# An antibody Fv around a loop lysine of a CopY family regulator

A lysine in a target loop was the most distinctive residue of this site, contacted by both antibody chains. The target was a CopY family transcriptional regulator from the Microgenomates group, possibly a single domain of it. All structures and changes in binding described here were computed, not measured.

Target: MKSSLGQLEQRVMDIVWEKKLCSTREILIVLKKERKIAYTTVATILQRLHHKELLNREKKNNGYIYFPKLTREKYTKNIARLFLKNFVGSFGNIGIASFAESVDKLPQKKKKYFLKILEEHDKNK

Starting design: VH: EVQLLESGGGLVQPGGSLRLSCAASGFTFSKSDMSWVRQAPGKGLEWVSAILENGISTYYADSVKGRFTISRDNSKNTLYLQMNSLRAEDTAVYYCARGHGKTWAFFDLWGRGTLVTVSS VL: QSVLTQPPSVSAAPGQKVTISCSGSSSNVGNSEVSWYQQLPGTAPKLLIYDDDERPSGIPDRFSGSKSGTSATLGITGLQTGDEADYYCGTLERKLLGVVFGGGTKLTVL

In silico complex, binder last:
Amino acid sequence: MKSSLGQLEQRVMDIVWEKKLCSTREILIVLKKERKIAYTTVATILQRLHHKELLNREKKNNGYIYFPKLTREKYTKNIARLFLKNFVGSFGNIGIASFAESVDKLPQKKKKYFLKILEEHDKNK
Amino acid sequence: EVQLLESGGGLVQPGGSLRLSCAASGFTFSKSDMSWVRQAPGKGLEWVSAILENGISTYYADSVKGRFTISRDNSKNTLYLQMNSLRAEDTAVYYCARGHGKTWAFFDLWGRGTLVTVSS
Amino acid sequence: QSVLTQPPSVSAAPGQKVTISCSGSSSNVGNSEVSWYQQLPGTAPKLLIYDDDERPSGIPDRFSGSKSGTSATLGITGLQTGDEADYYCGTLERKLLGVVFGGGTKLTVL
Repeated sequence: MKSSLGQLEQRVMDIVWEKKLCSTREILIVLKKERKIAYTTVATILQRLHHKELLNREKKNNGYIYFPKLTREKYTKNIARLFLKNFVGSFGNIGIASFAESVDKLPQKKKKYFLKILEEHDKNK
Repeated sequence: EVQLLESGGGLVQPGGSLRLSCAASGFTFSKSDMSWVRQAPGKGLEWVSAILENGISTYYADSVKGRFTISRDNSKNTLYLQMNSLRAEDTAVYYCARGHGKTWAFFDLWGRGTLVTVSS
Repeated sequence: QSVLTQPPSVSAAPGQKVTISCSGSSSNVGNSEVSWYQQLPGTAPKLLIYDDDERPSGIPDRFSGSKSGTSATLGITGLQTGDEADYYCGTLERKLLGVVFGGGTKLTVL
């Protein structure tokens, strides 16, 4: 299965989700605290994320202001749903059993949380 | 105690100028995005301007662009609003507001406001 | 069109539930997270809800937020006389590169 985002793309999305509204320069300022990076690299990543329909944008002066298209939670939910759809479609009941075994091996707190979430969804049907 | 205290309001004639100040205490001012929000008497809230923590990125409502200038002095923990070419419709209580988390989209701390009256 | 629409007033008895709507468009509520503010008479606004449905520390869970499409809703249960206030929704408006608020809703507790 293909990764949705590379590491730097993910970090840029995290910045935009936190700020809600970002220029290329505002993202560059944050990233320069963490690594060597050029303005043109950030601009290219933002164009790429816009083409992937993960960001929307509006013009301001000679540049763009970027907004998330999806909340972090909705993006994560969509990725998890796609993963399960492809996984179940490819592996059927064997895949479901393997997934359940992996859930069973989680730390007890995370396992209880997972089961609680499933129970809540079943009730809300 | 975490607080914001506005000052500099008063009576001014149309075409006049005022400079509002907002003193911040109890939090790291230099890491917060800041805004001015106003409320005309008996009316609703209207966002006026924002300045990000970097002191460079600024945003303005269309109604004040070209007339108002937001600025900050992080060494004094103070936000400013320079208001020029004032009009009667600028009459309002002006609130200083702190952005929530790392954004200026939501305001989790508000001052008590300072009244600006623009009248002949 | 970029203006957020709220009912001018709502009322209910103590102990009851009320909802306050905030209707926007795709350039604001539809694609930006909504916040809600309470303004008690003679005071500054106070944040009740951010990111559509999150409560800051100190806000009781009888205040709730939700959003569907281009419309957001503030819910208040167990109404108290101290809840009489003006309530505003707010969100980013992309076309203006700024924050817009609703016109406000006066809640009366009878």

Numbering runs sequentially along each chain, not by an antibody scheme. The lysine, target Lys20, formed salt bridges with light-chain Glu33 and Asp51 and lay against heavy-chain CDR-H3.

## Trial 1: light-chain L92P + R94Y

In CDR-L3, Leu92 rested against target Lys20 and Leu21, and Arg94 against Phe67. Replacing both gave a large predicted loss, and the starting design was retained. No reliable pose emerged, though proline may have distorted the loop.

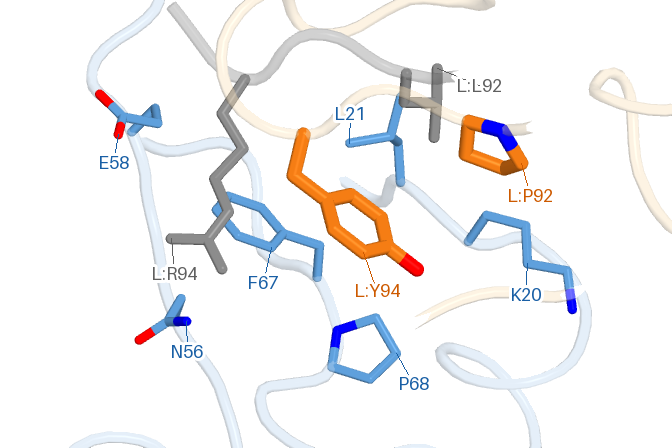
Light-chain L92P + R94Y near target Lys20, Leu21 and Phe67, with old side chains gray, new ones orange and target residues blue. In every panel, a dashed line is a polar contact in that particular model; the discussion ignores those that don't recur across predictions.

## Trial 2: heavy-chain E53D + K102R

Glu53 in CDR-H2 grazed target Lys19, while Lys102 in CDR-H3 leaned on Glu18. The pair was computed to be favorable and was carried forward. Asp53 made no lasting contact and Arg102 still met Glu18, so the contacts did not explain the gain.

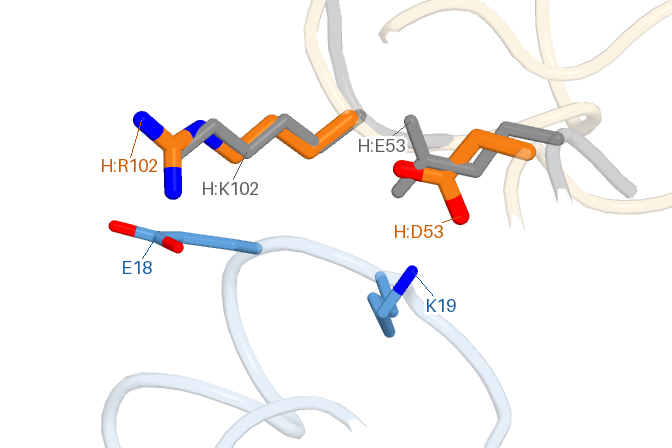
Heavy-chain E53D + K102R with target Glu18 and Lys19.

## Trial 3: heavy-chain W104F + light-chain S32N + E93D

Heavy-chain Trp104 touched target Leu21; neither light-chain residue had a steady target partner. The modelled interaction got stronger, and all three mutations were kept. Phe104 still met Leu21, while Asn32 and Asp93 stayed unengaged. Elsewhere, heavy-chain Arg102 gained a backbone hydrogen bond to target Lys19, and light-chain Lys95 a salt bridge to Glu58. The smaller ring may have let the loops settle, but no mutation was tested alone.

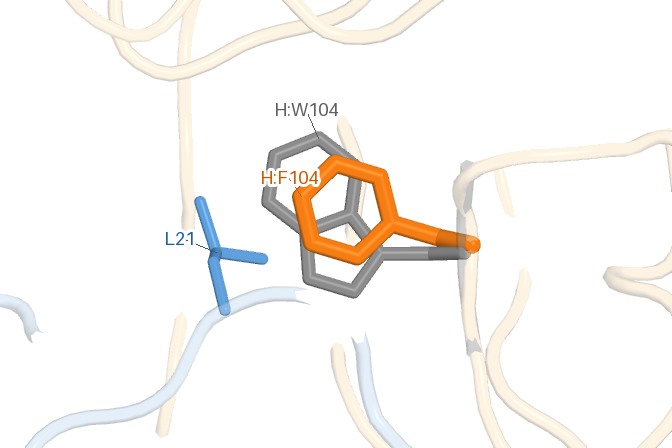
Heavy-chain W104F beside target Leu21.

## Trial 4: light-chain L92N + R94P

Leu92 contacted target Lys20 and Leu21, and Arg94, still against Phe67, now also hydrogen-bonded to the Pro68 backbone. The variant was predicted to bind far worse than the best design so far and was dropped. In an altered pose, Asn92 only brushed Leu21, and Pro94 met target Glu58 and Phe67 without that hydrogen bond. Lost nonpolar contact and a constrained backbone may both have contributed.

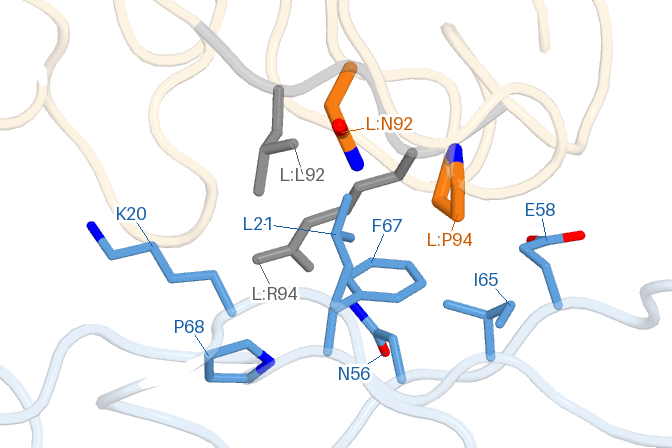
Light-chain L92N + R94P among target Lys20, Leu21, Glu58, Phe67 and Pro68.

## Trial 5: heavy-chain T58D + F104V

Thr58 in CDR-H2 made a backbone hydrogen bond to target Lys60, and Phe104 covered Leu21. The mutations were computed to be unfavorable and were discarded. Asp58 preserved the bond and light-chain Glu33 gained contact with target Thr71, but Val104 scarcely reached Leu21, suggesting that valine was too short.

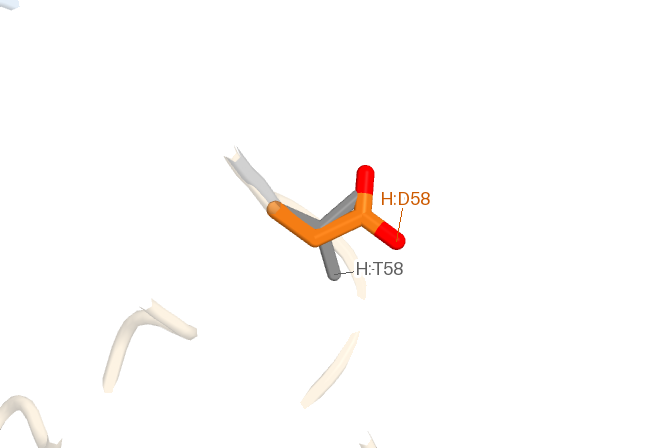
Heavy-chain T58D, with no target residue close enough to be drawn.

## Trial 6: heavy-chain Y59V + F104Y + light-chain E33L

Heavy-chain Tyr59 lay among target Leu21, Glu26, Lys60 and Ile65, hydrogen-bonding to Glu26. Phe104 touched Leu21, and light-chain Glu33 paired with Lys20. A large predicted loss ruled the combination out. The complex could not be placed reliably; removing both a well-connected ring and a salt bridge was a plausible cause.

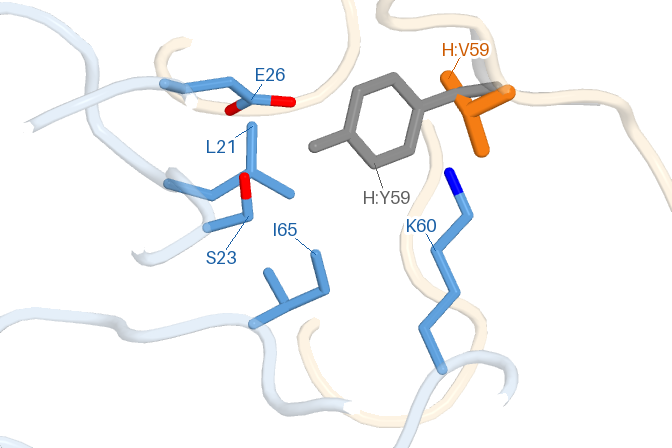
Heavy-chain Y59V laid onto the earlier design's pose, with target Leu21, Glu26, Lys60 and Ile65.

## Trial 7: heavy-chain T103I + light-chain E33L + D51Y

Heavy-chain Thr103 touched target Lys19 and Lys20 and hydrogen-bonded to the Lys19 backbone, while both light-chain acids paired with Lys20. The variant was expected to be a much weaker binder and was set aside. Its pose was uncertain, perhaps because the new side chains could neither balance the lysine's charge nor replace the threonine's hydrogen bond.

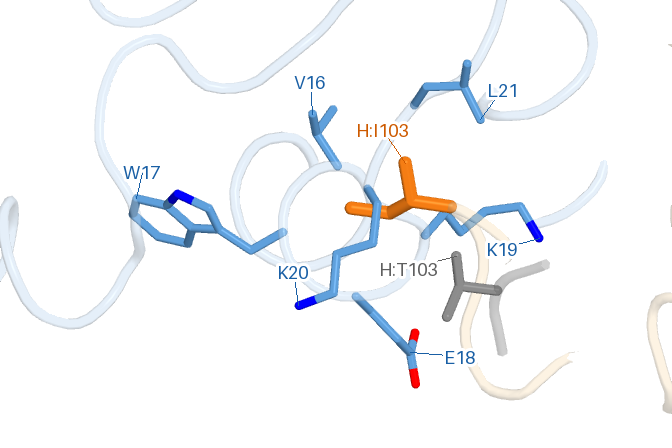
Heavy-chain T103I laid onto the earlier design's pose, near target Glu18, Lys19 and Lys20.

## Trial 8: heavy-chain R102K + A105V

Arg102 touched target Glu18 and made a backbone hydrogen bond to Lys19, but lay near the like charge of target Lys33. Ala105 contacted Lys20. This variant was predicted to bind better and became the best design so far. Lys102 retained only the Glu18 contact, and Val105 met Lys20. Light-chain Glu33 and Leu92 gained contact with target Thr71 and Phe67, respectively. Reduced repulsion or fuller packing around Lys20 could have been responsible.

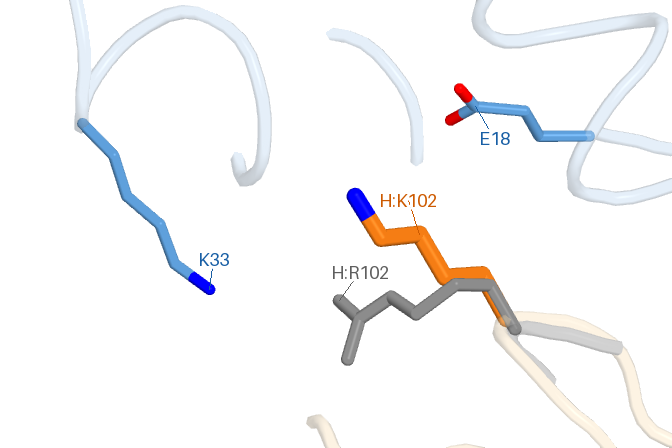
Heavy-chain R102K with target Glu18 and Lys33.

## Trial 9: heavy-chain Y59E + light-chain N32T + L97K

Heavy-chain Tyr59 and light-chain Leu97 shared target Lys60 and Ile65, the tyrosine also reaching Leu21 and Glu26, the leucine Phe67. Asn32 had no steady partner. The modelled interaction got much weaker, and nothing was kept. No dependable pose was found. The new charges probably suited this partly nonpolar surface poorly, and may have been repelled by target Glu26 and Lys60.

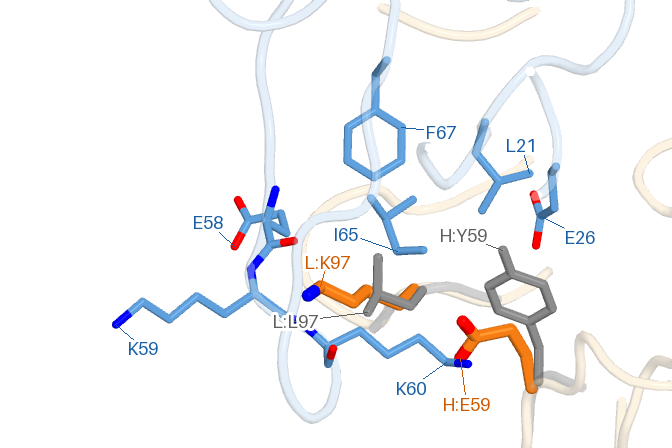
Heavy-chain Y59E + light-chain L97K laid onto the earlier design's pose, with target Glu26, Lys60, Ile65 and Phe67.

## Trial 10: heavy-chain T58Q + light-chain E33Y

Thr58 bonded through its backbone to target Lys60; Glu33 in CDR-L1 touched Thr71 and paired with Lys20. The result was a predicted loss, and the pair was dropped. Gln58 kept the backbone bond. Tyr33 still touched Lys20 and Thr71 and hydrogen-bonded to target Glu73, which apparently did not make up for the salt bridge.

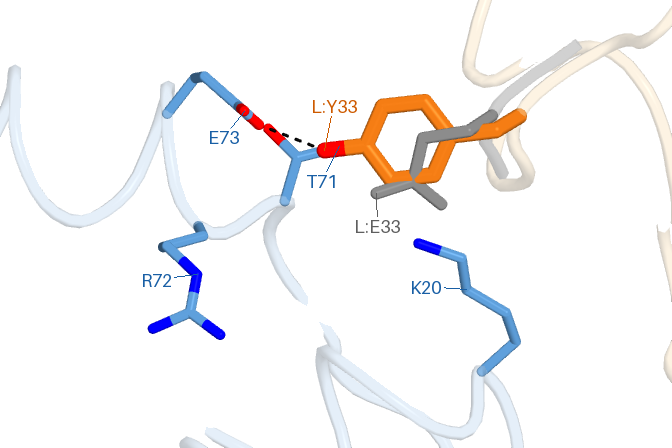
Light-chain E33Y near target Lys20, Thr71 and Glu73.

## Trial 11: heavy-chain F104W + light-chain R94V

Phe104 sat on target Leu21, and Arg94 engaged Phe67 and the Pro68 backbone. The change was computed to be strongly unfavorable and was not adopted. Val94 kept only the Phe67 contact, while Trp104 touched Leu21 and hydrogen-bonded to the target Lys19 backbone.

In the heavy chain, Asp33 and Asp53 gained salt bridges to target Lys19, and Ile56 reached Arg25. However, Thr103 lost its hydrogen bond, and Leu52 and Asn54 left target Glu26 and Ile29. The new contacts seemingly counted for less than those displaced.

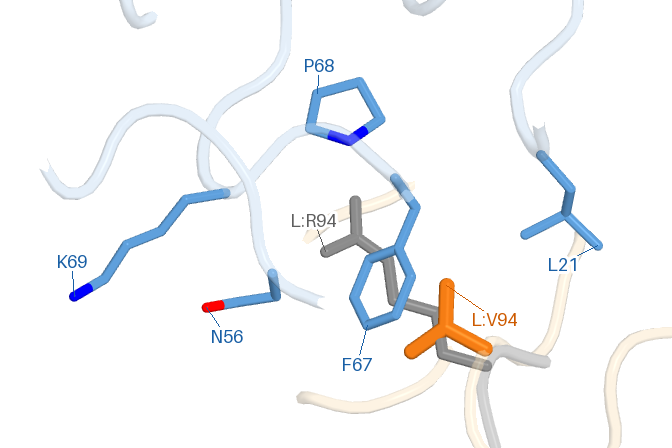
Light-chain R94V near target Phe67 and Pro68.

## Trial 12: heavy-chain T103Y + light-chain N31Y + R94I

Heavy-chain Thr103 and light-chain Arg94 hydrogen-bonded to the target backbone at Lys19 and Pro68, respectively, while Asn31 skimmed Lys69 and Thr71. Predicted to bind far worse, the variant was discarded. Its placement was unresolved, but crowding by Tyr103 and loss of those bonds were possible causes.

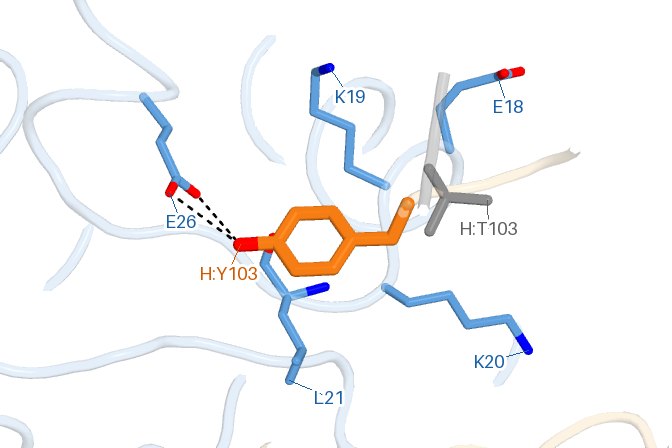
Heavy-chain T103Y with target Lys19, Lys20 and Leu21.

## Trial 13: light-chain R94H + L97R

Both original residues touched target Phe67, with Arg94 also bonding to Pro68 and Leu97 reaching Lys60 and Ile65. A large predicted loss left the best design so far in place. No trustworthy pose resulted. Histidine may have lacked arginine's reach, and Arg97 would have brought positive charge toward Lys60.

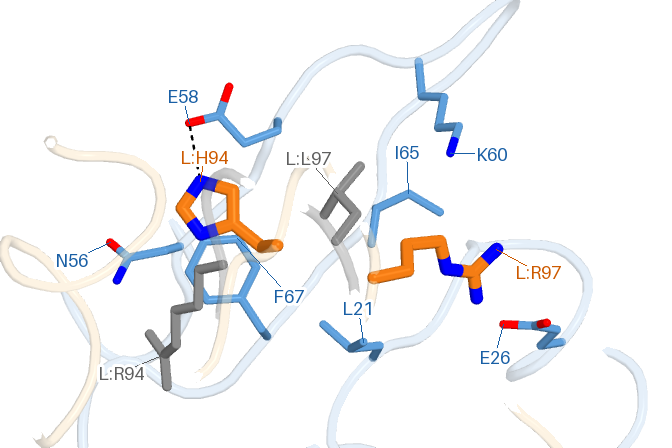
Light-chain R94H + L97R near target Lys60, Ile65 and Phe67.

## Trial 14: light-chain R94D + L97Y

The same residues flanking target Phe67 became aspartate and tyrosine. This design was expected to be a far weaker binder and was dropped. Its contacts could not be assigned. Aspartate's side chain could not donate arginine's hydrogen bond, and tyrosine may have fitted leucine's space poorly.

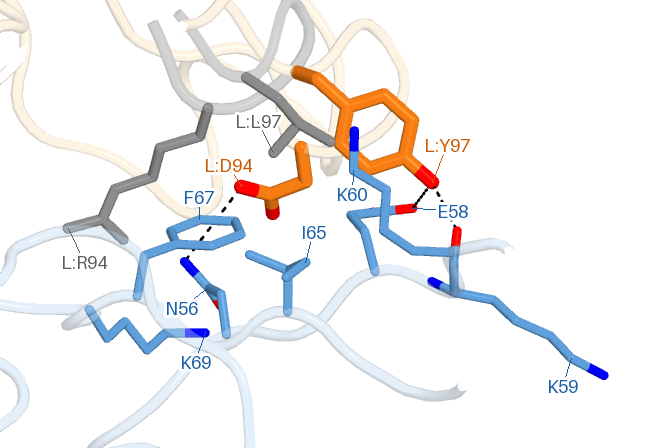
Light-chain R94D + L97Y near target Glu58, Lys60, Ile65 and Phe67.

## Trial 15: heavy-chain N54D + light-chain N32Y + E33P

Heavy-chain Asn54 touched target Ile29. Light-chain Asn32 was unengaged, and Glu33 met Lys20 and Thr71. The modelled interaction got weaker, so the mutations were not kept. Asp54 still touched Ile29, Tyr32 reached target Phe67, and light-chain Arg94 exchanged its Pro68 bond for contact with Asn56 and a salt bridge to Glu58. Pro33 lay against Lys20 without balancing its charge, a likely cost.

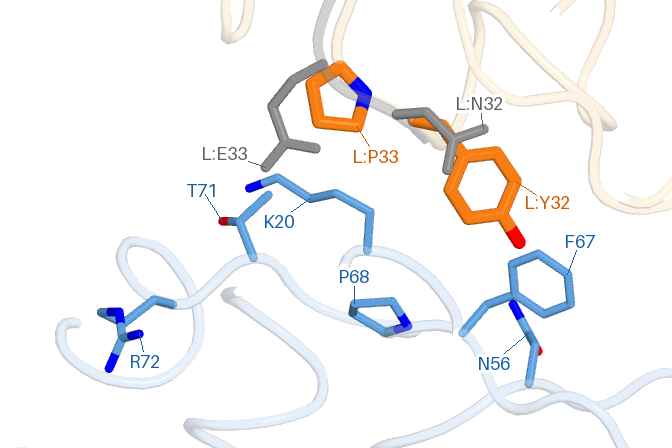
Light-chain N32Y + E33P with target Lys20, Phe67 and Thr71.

## Trial 16: heavy-chain S57N + K102E

Ser57 in CDR-H2 hydrogen-bonded to target Glu26, and Lys102 lay against Glu18. The pair was computed to be highly unfavorable and was rejected. No clear pose emerged. Asparagine may have disturbed the hydrogen bond, and Glu102 would have faced another acid.

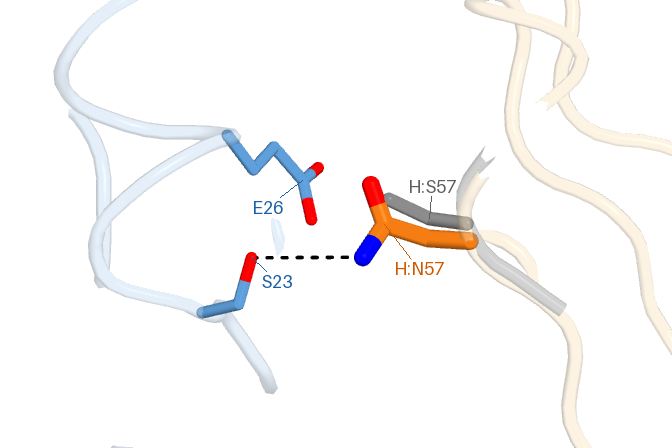
Heavy-chain S57N beside target Ser23 and Glu26.

## The resulting design

The overall best design came from trial 8, carrying heavy-chain E53D + W104F + A105V and light-chain S32N + E93D. It was predicted to bind far better than the start, with a confidently modelled interface.

Final design: VH: EVQLLESGGGLVQPGGSLRLSCAASGFTFSKSDMSWVRQAPGKGLEWVSAILDNGISTYYADSVKGRFTISRDNSKNTLYLQMNSLRAEDTAVYYCARGHGKTFVFFDLWGRGTLVTVSS VL: QSVLTQPPSVSAAPGQKVTISCSGSSSNVGNNEVSWYQQLPGTAPKLLIYDDDERPSGIPDRFSGSKSGTSATLGITGLQTGDEADYYCGTLDRKLLGVVFGGGTKLTVL

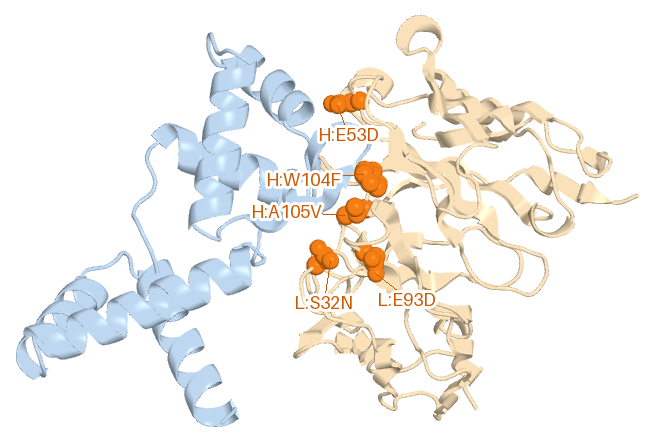
The whole final complex, with the target pale blue, the binder pale orange and side chains that differ from the start as orange spheres.

## What this target wanted from a binder

The predictions favored surrounding target Lys20 with acids at light-chain 33 and 51 and with heavy-chain Thr103, Val105 and Phe106. Target Leu21 was best served by heavy-chain Phe104 and light-chain Leu92, and target Glu26 by the hydroxyls of heavy-chain Ser57 and Tyr59. On the target's strands, the preferred partners were light-chain Leu97 for nonpolar packing, Arg94 for the Pro68 backbone and Lys95 for Glu58. Every improved design kept a basic residue at heavy-chain 102, beside target Glu18.

Because mutations always came in groups, these preferences remained inferences. Predicted gains came from conservative changes in size that preserved charge. The predictions disfavored combinations that removed the acids around Lys20, replaced heavy-chain Tyr59 or Thr103 or light-chain Arg94, put charge or bulk at light-chain 97, or introduced proline into the contacting light-chain loops.